# Nanobody side chains against a Desulfovibrio ASCH domain protein

The target is an ASCH domain-containing protein from an uncultured Desulfovibrio species, and the sequence used here may represent one domain of it.

Target sequence: MIYPVISIRQPWAALILLGLKDIENRSWPLPDAYVGVPILLHSSKASRFDPQSINREAHRRGMCILPCDARHVARTGCILGAIVFDGCQGNFGTPQSRWCDEDALFWWHIQEVTRLPQPIPASGHLRFWTFDLV

The binder is a nanobody of 116 residues, numbered sequentially along the chain rather than by an antibody scheme.

Starting design: EVKLVESGGGLVQPGGSLRLSCAASGSISSFYRVGWYRQTPGKQRDLVADILLGVITKYGDSVKGRFTISRDNTKNTVYLQMNSLKPEDTAVYYCYGAKKINLEYWGQGTQVTVSS

In silico complex, binder last:
């Protein structure tokens, strides 16, 4: 079945899949067609990624992670799971979360996350793209 | 229009087994989520088991290790194998499928009764 996919950089992809980060910061609004729809989360490919940055960013916000949980979500260039957005807010009002960036134009709220049993290597694309899962 | 039809319910003794089937009139591969809920009179429906994205299975805490969900795309059917049944498993079992969070389809339900 073909699903929409969004690429997100580490460590933010991992923090989302661990259930810690509930906001995706973007310069463009979440299209209505993607509200309440399962979207695959792809971690952007990177030549270097320090997995310790996952813990540092969580700690910076008063949170902690279980070490065994981070291992399979610390990958880059892979589809790692799925997310569901329930809405989008323009950066005009009070931030709803410690994860809202002040310089982002839109804050997409994450309602659910699900991890895949195994990462799926894939090349990423800008904005929303598609992947045939199964 | 997609229809879901449950079968395989009935009366069974404690410790027994049943296999529920859910036949879909359309392709079950068009659902990102398919599974089973159950309901006792006067209570809300509780998750029993589901298959998400075709690859992720989840189970309600009270059925883990006893129930197994599976699907057969070629037969457009979802199965629930129920082993080591207990009187607390007595309920109406509903098949469901979701195409997105607010677009769900439900079967009519099949009664499962576990008693001596």
């Amino acid at each position: 079945m073909i699903y929409p996919v969004i690429s997100i950089r580490q460590p933010w992809a991992a923090l989302i899949l661990l259930g810690l980060k509930d906001i995706e910061n973007r310069s463009w609004p979440l299209p209505d067609a993607y509200v309440g729809v399962p979207i695959l989360l792809h971690s952007s490919k990177a030549s270097r990624f320090d997995p310790q940055s996952i813990n540092r960013e969580a700690h910076r916000r008063g949170m902690c992670i279980l070490p065994c949980d981070a291992r399979h979500v610390a990958r880059t260039g892979c589809i790692l799971g799925a997310i569901v957005f329930d809405g989008c807010q323009g950066n005009f009002g009070t931030p709803q979360s410690r994860w809202c960036d002040e310089d982002a134009l839109f804050w997409w709220h994450i309602q659910e996350v699900t991890r895949l049993p195994q990462p799926i290597p894939a090349s990423g694309h800008l904005r929303f793209w598609t992947f045939d899962l199964v | 229009e997609v229809k879901l039809v449950e079968s395989g319910g009935g009366l069974v003794q404690p410790g027994g087994s049943l296999r529920l089937s859910c036949a879909a009139s359309g392709s079950i591969s068009s659902f990102y989520r398919v599974g089973w809920y159950r309901q006792t009179p006067g209570k809300q429906r509780d998750l029993v088991a589901d298959i998400l994205l075709g690859v992720i299975t989840k189970y309600g805490d009270s059925v883990k290790g006893r129930f197994t969900i599976s699907r057969d795309n070629t037969k457009n059917t979802v199965y629930l194998q129920m082993n080591s049944l207990k009187p607390e498993d007595t309920a109406v079992y509903y098949c469901y499928g979701a195409k997105k969070i607010n677009l769900e389809y439900w079967g009519q339900g099949t009664q499962v009764t576990v008693s001596s």

The site on the target combines strands and loops. Strand residues include Y3, A82, V84, D86, Q111, E112 and T114, while the loops supply G36, V37, P38, L116, P117 and L133.

All structures and outcomes described here come from computation, and none is a laboratory measurement. Each step makes one or two replacements in the working design, the best so far, and is judged against it.

## Positions across the three binding loops

The first step, V34I in the binder's CDR1, leaves the modelled interaction about the same. The starting design has no reliably predicted placement on the target, and I34, one methylene group larger than valine, forms no consistent contact. The working design keeps valine.

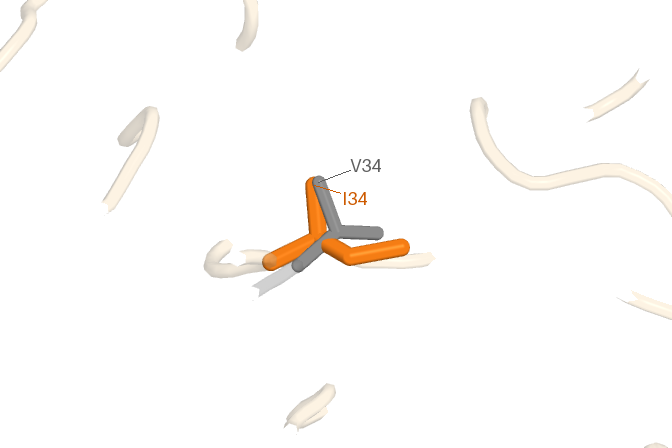
Close-up of V34I, with no target residue near enough to draw; in the close-ups the old side chain is gray, the new one orange and the target's residues blue. Throughout, dashed lines are the polar contacts of just the one model drawn; the discussion ignores those that don't recur across predictions.

Y32W+I56R, spanning CDR1 and CDR2, is computed to be unfavorable and is dropped. It enlarges an aromatic ring and exchanges a hydrocarbon side chain for a positive one. The binder's position is uncertain both before and after, so neither replacement can be singled out.

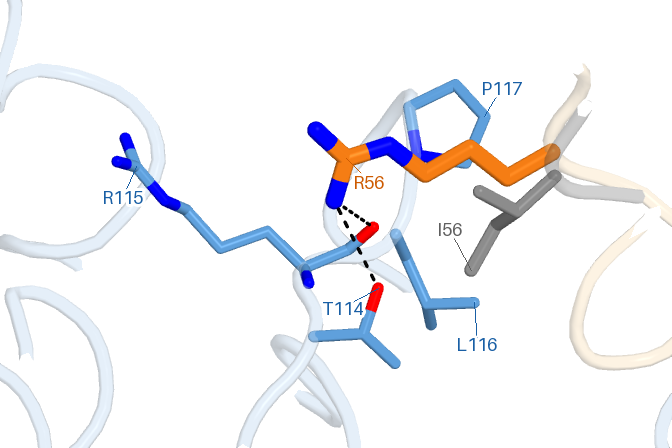
I56R beside target T114, R115, L116 and P117.

Y32I+I56L also scores below the working design. Position 32 loses its ring and hydroxyl, while position 56 changes only its branching. Again there is no dependable complex to explain the loss, and both original residues stay.

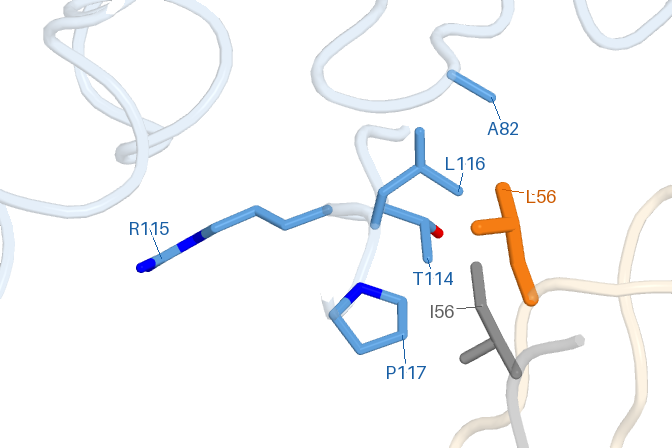
I56L with target A82 and T114 through P117.

In CDR3, I101T makes no appreciable difference to the calculation and is not adopted. Threonine is smaller and more polar than isoleucine, but with the binder's placement unresolved, this says little about what the position needs.

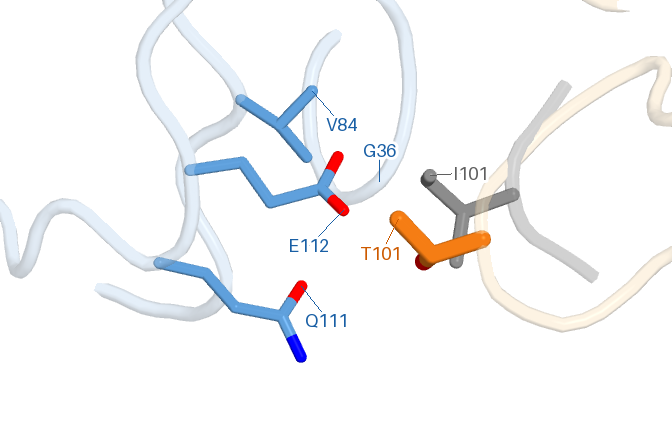
I101T near target G36, V84, Q111 and E112.

I56W is predicted to destabilize the complex, so isoleucine remains. A large indole may be hard to accommodate at this point in CDR2, although no trustworthy contacts are available to test that idea.

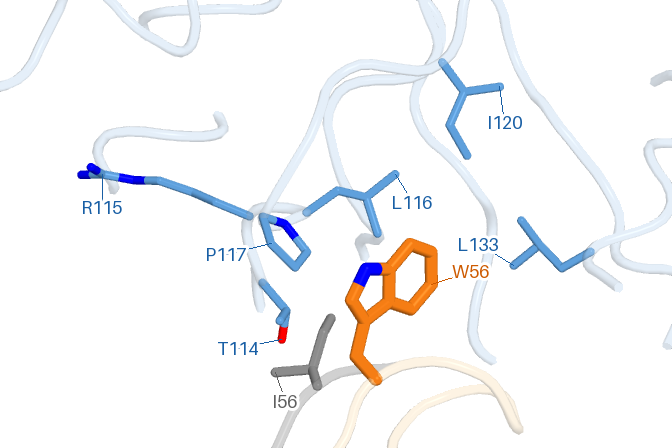
I56W with target T114 through P117, I120 and L133.

I56P is likewise disfavored by the calculation and set aside. Proline restricts the backbone and removes its amide hydrogen, which could disturb the loop, but the model is too uncertain to show a cause.

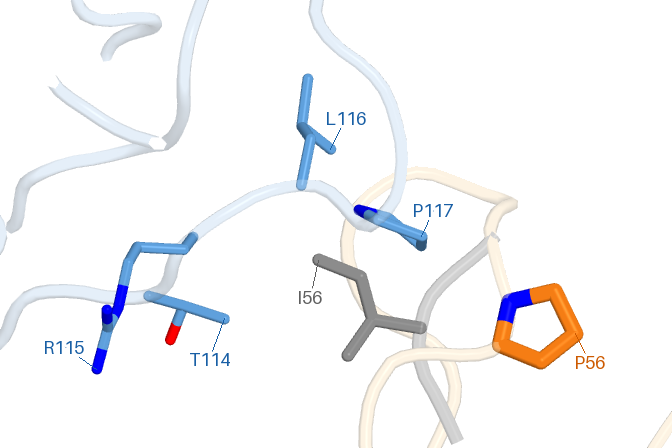
I56P facing target T114, R115, L116 and P117.

With K100R in CDR3, the design scores about level with the working design. Arginine preserves the positive charge in a broader, flatter group, and the binder still finds no settled orientation. Lysine is retained.

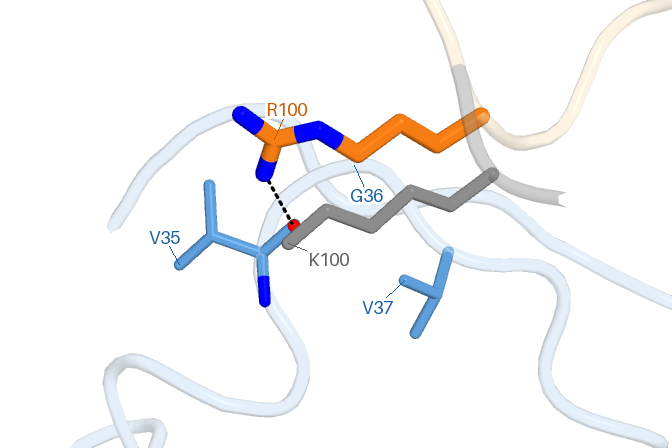
K100R next to target V35, G36 and V37.

K100G is also computed to be roughly neutral and is not carried forward. Removing the side chain leaves the placement as doubtful as before, so neither the charge nor the length of binder residue 100 appears decisive in this background.

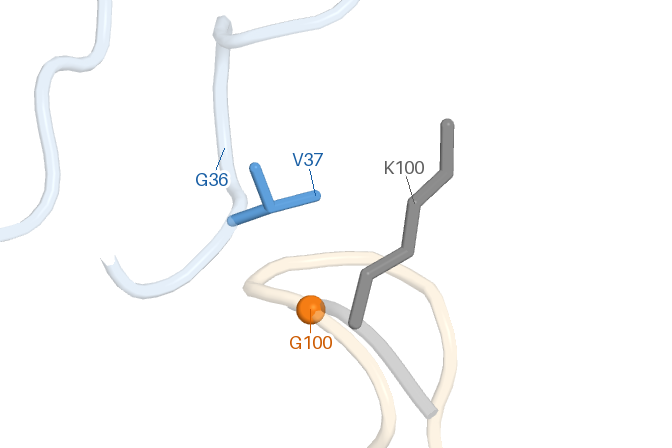
K100G alongside target G36 and V37.

## Binder positions 55, 56 and 98

V55Y, in CDR2, is predicted to stabilize the complex greatly. Where the valine design had no credible placement, Y55 now lies against target L116, P117 and L133. These side chains form a nonpolar patch, and a tyrosine ring offers more reach and a broader face than valine for covering it. Burial of that surface plausibly anchors the binder. This variant becomes the working design.

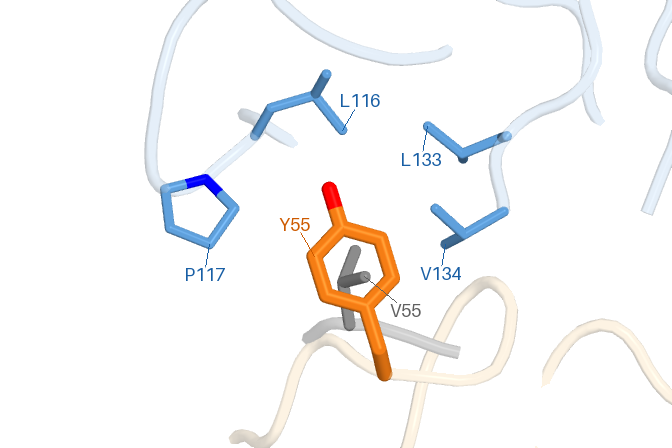
V55Y with target L116, P117, L133 and V134.

The modelled interaction gets stronger with I56V+A98R, and both replacements are kept. In CDR2, I56 rested on target L116 and P117, whereas the shorter V56 meets T114 and P117. In CDR3, A98 had no persistent partner, but R98 reaches target E112 and forms a salt bridge. Binder L53 also gains contact with target A82. The new charge pair and a closer fit of CDR2 are both reasonable explanations, and since the replacements arrive together, the credit cannot be divided.

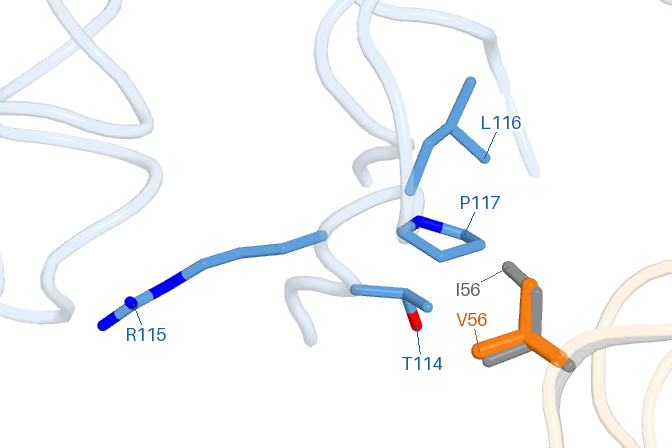
I56V beside target T114, R115, L116 and P117.

## The target surface opposite CDR1 and CDR2

L53E is computed to be strongly unfavorable. In the working design, this CDR2 leucine nestles among target Y3, P38, A82 and L133, and with glutamate the binder no longer has a reliable placement. The likely reason is that a carboxylate must give up its water to enter these largely nonpolar surroundings, with no positive partner to compensate. Leucine stays.

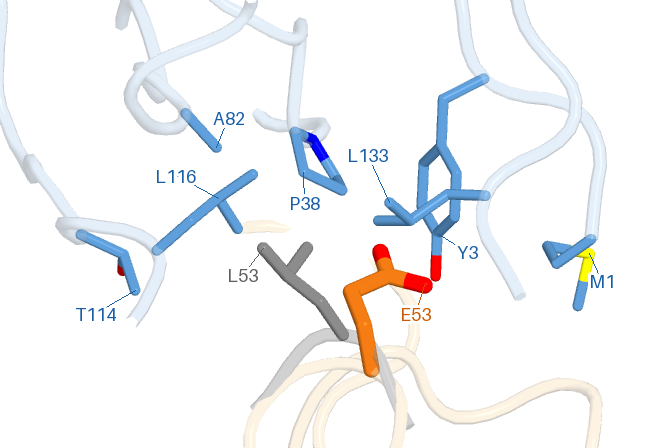
L53E, overlaid on the earlier design's pose, among target residues including Y3, P38, A82 and L133.

V56D scores far below the working design and is discarded. Valine's packing against target T114 and P117 gives way to a hydrogen bond from aspartate to T114. Elsewhere, binder R33 gains a salt bridge with target E112 and binder Y55 touches target R115, but L53 loses target A82 and Y55 loses target L133. The new polar contacts apparently fail to repay the disturbed nonpolar packing. Taken with the earlier tryptophan and proline results, this suggests that position 56 suits a modest, branched hydrocarbon side chain.

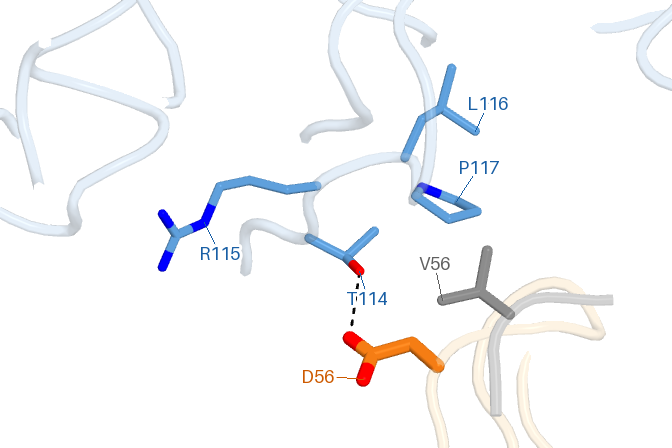
V56D facing target T114 through P117.

The calculation strongly disfavors Y32G in CDR1. Tyrosine lies across target P38 and V84 and hydrogen-bonds to E112, while glycine only grazes P38. CDR2 rearranges as well: binder L52 meets target P38, binder Y55 meets target I120, and binder L53 gains a backbone hydrogen bond to target Y3 while losing A82. These new contacts seem not to replace a residue that serves both nonpolar and polar partners. The earlier tryptophan and isoleucine variants fit a preference for tyrosine, though each included another replacement. Y32 is retained.

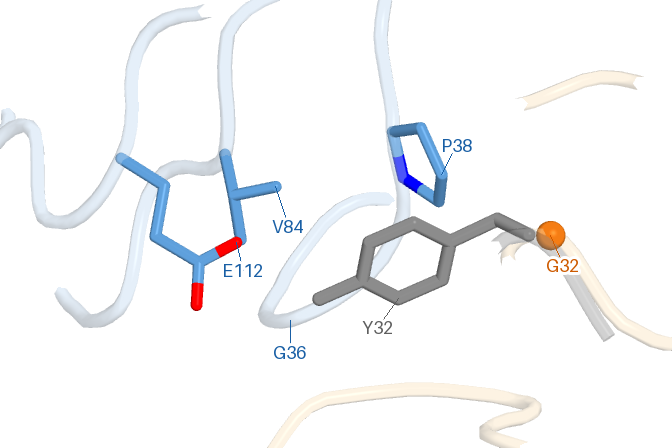
Y32G with target G36, P38, V84 and E112.

With Y55E, the modelled interaction gets weaker. The tyrosine covers target L116, P117, L133 and, in this comparison, V134, whereas glutamate only brushes L133 and V134. Binder V56 picks up contact with target L116, but this does not rescue the design. Since valine and glutamate both fare worse than tyrosine, the patch appears to reward a broad, uncharged surface, and Y55 stays.

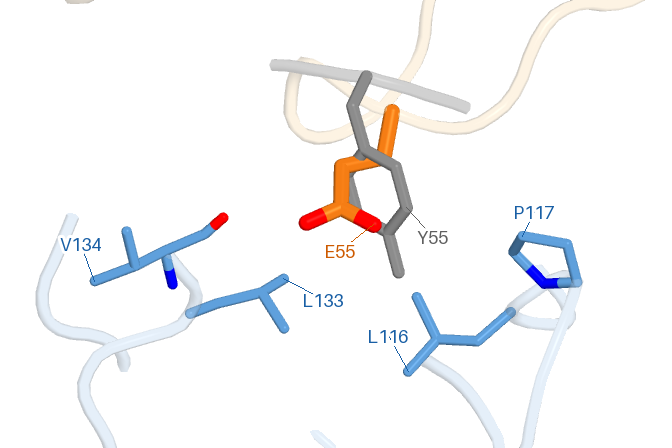
Y55E opposite target L116, P117, L133 and V134.

L52G+G54S, both in CDR2, is predicted to destabilize the complex severely and is rejected. Beforehand, L52 rests on target T114 and G54 has no regular partner; afterwards, the binder's position cannot be assigned with confidence. Losing the leucine removes packing, and serine may restrict a backbone shape that glycine allows. Either could unsettle the neighboring L53 and Y55, but this step does not separate them.

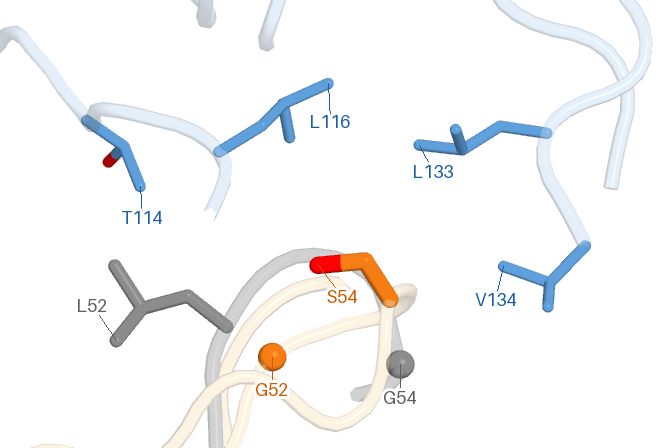
L52G+G54S, overlaid on the earlier design's pose, with target T114, L116, L133 and V134.

## CDR3 at position 101

I101L scores above the working design and is adopted. Both isomers form a backbone-to-backbone hydrogen bond with target G36 and sit against G36, V84, D86 and Q111, so the local contacts do not explain the gain. Leucine branches farther from the backbone and may fit a little differently. Binder R33 also gains a salt bridge with target E112, which could contribute, although the same bridge appeared in the disfavored V56D variant and is not sufficient by itself.

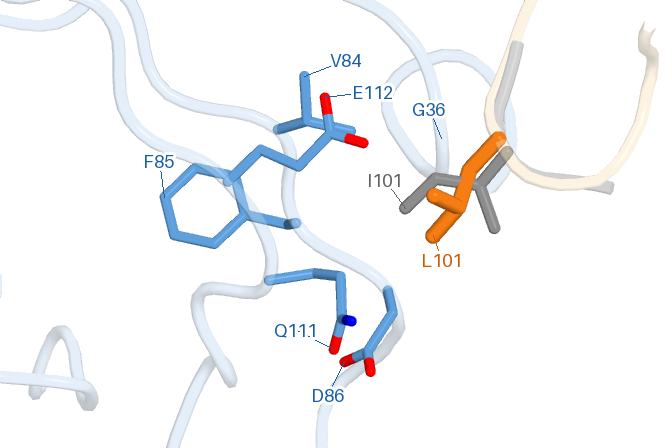
I101L among target residues including G36, V84, D86 and Q111.

## The assembled interface

The best design overall carries V55Y+I56V+A98R+I101L. It scores far above the starting design, and its interface is predicted with confidence, although whether it really binds is unknown.

Final design: EVKLVESGGGLVQPGGSLRLSCAASGSISSFYRVGWYRQTPGKQRDLVADILLGYVTKYGDSVKGRFTISRDNTKNTVYLQMNSLKPEDTAVYYCYGRKKLNLEYWGQGTQVTVSS

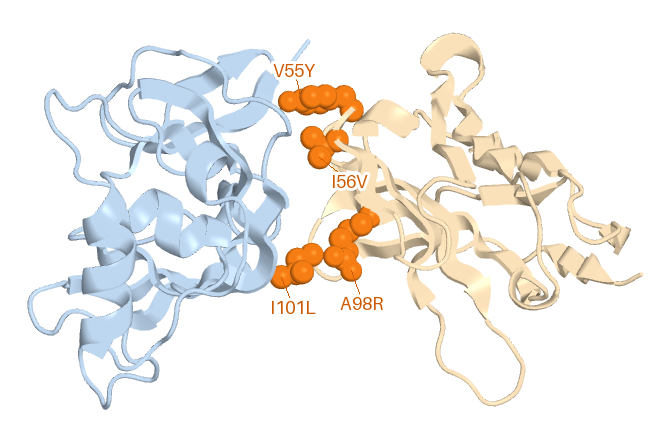
The whole final complex, with the target pale blue, the binder pale orange and the side chains that differ from the start as orange spheres.

## What the target wants from a binder

The predictions favor nonpolar coverage by CDR2. Binder position 55 suits an aromatic ring spread over target L116, P117 and L133, and position 53 suits a leucine set among target Y3, P38, A82 and L133. Beside them, a compact hydrocarbon side chain at 56 meets target P117. Binder L52, against target T114, and G54 are best left in place, though they were tested only as a pair.

Target E112 is the polar focus, accepting a hydrogen bond from binder Y32 and salt bridges from binder R33 and R98. The calculations favor keeping that tyrosine, whose ring also covers target P38 and V84, while the separate worth of each arginine is untested. In CDR3, leucine is preferred to isoleucine at 101, where the backbone pairs with target G36. Binder K100 touches target V37, but was varied only before the binder had a settled placement.

The predictions argue against acidic side chains at binder positions 53, 55 and 56, tryptophan or proline at 56, and glycine at 32. At this site, they favor keeping the nonpolar packing intact and directing positive charge toward target E112.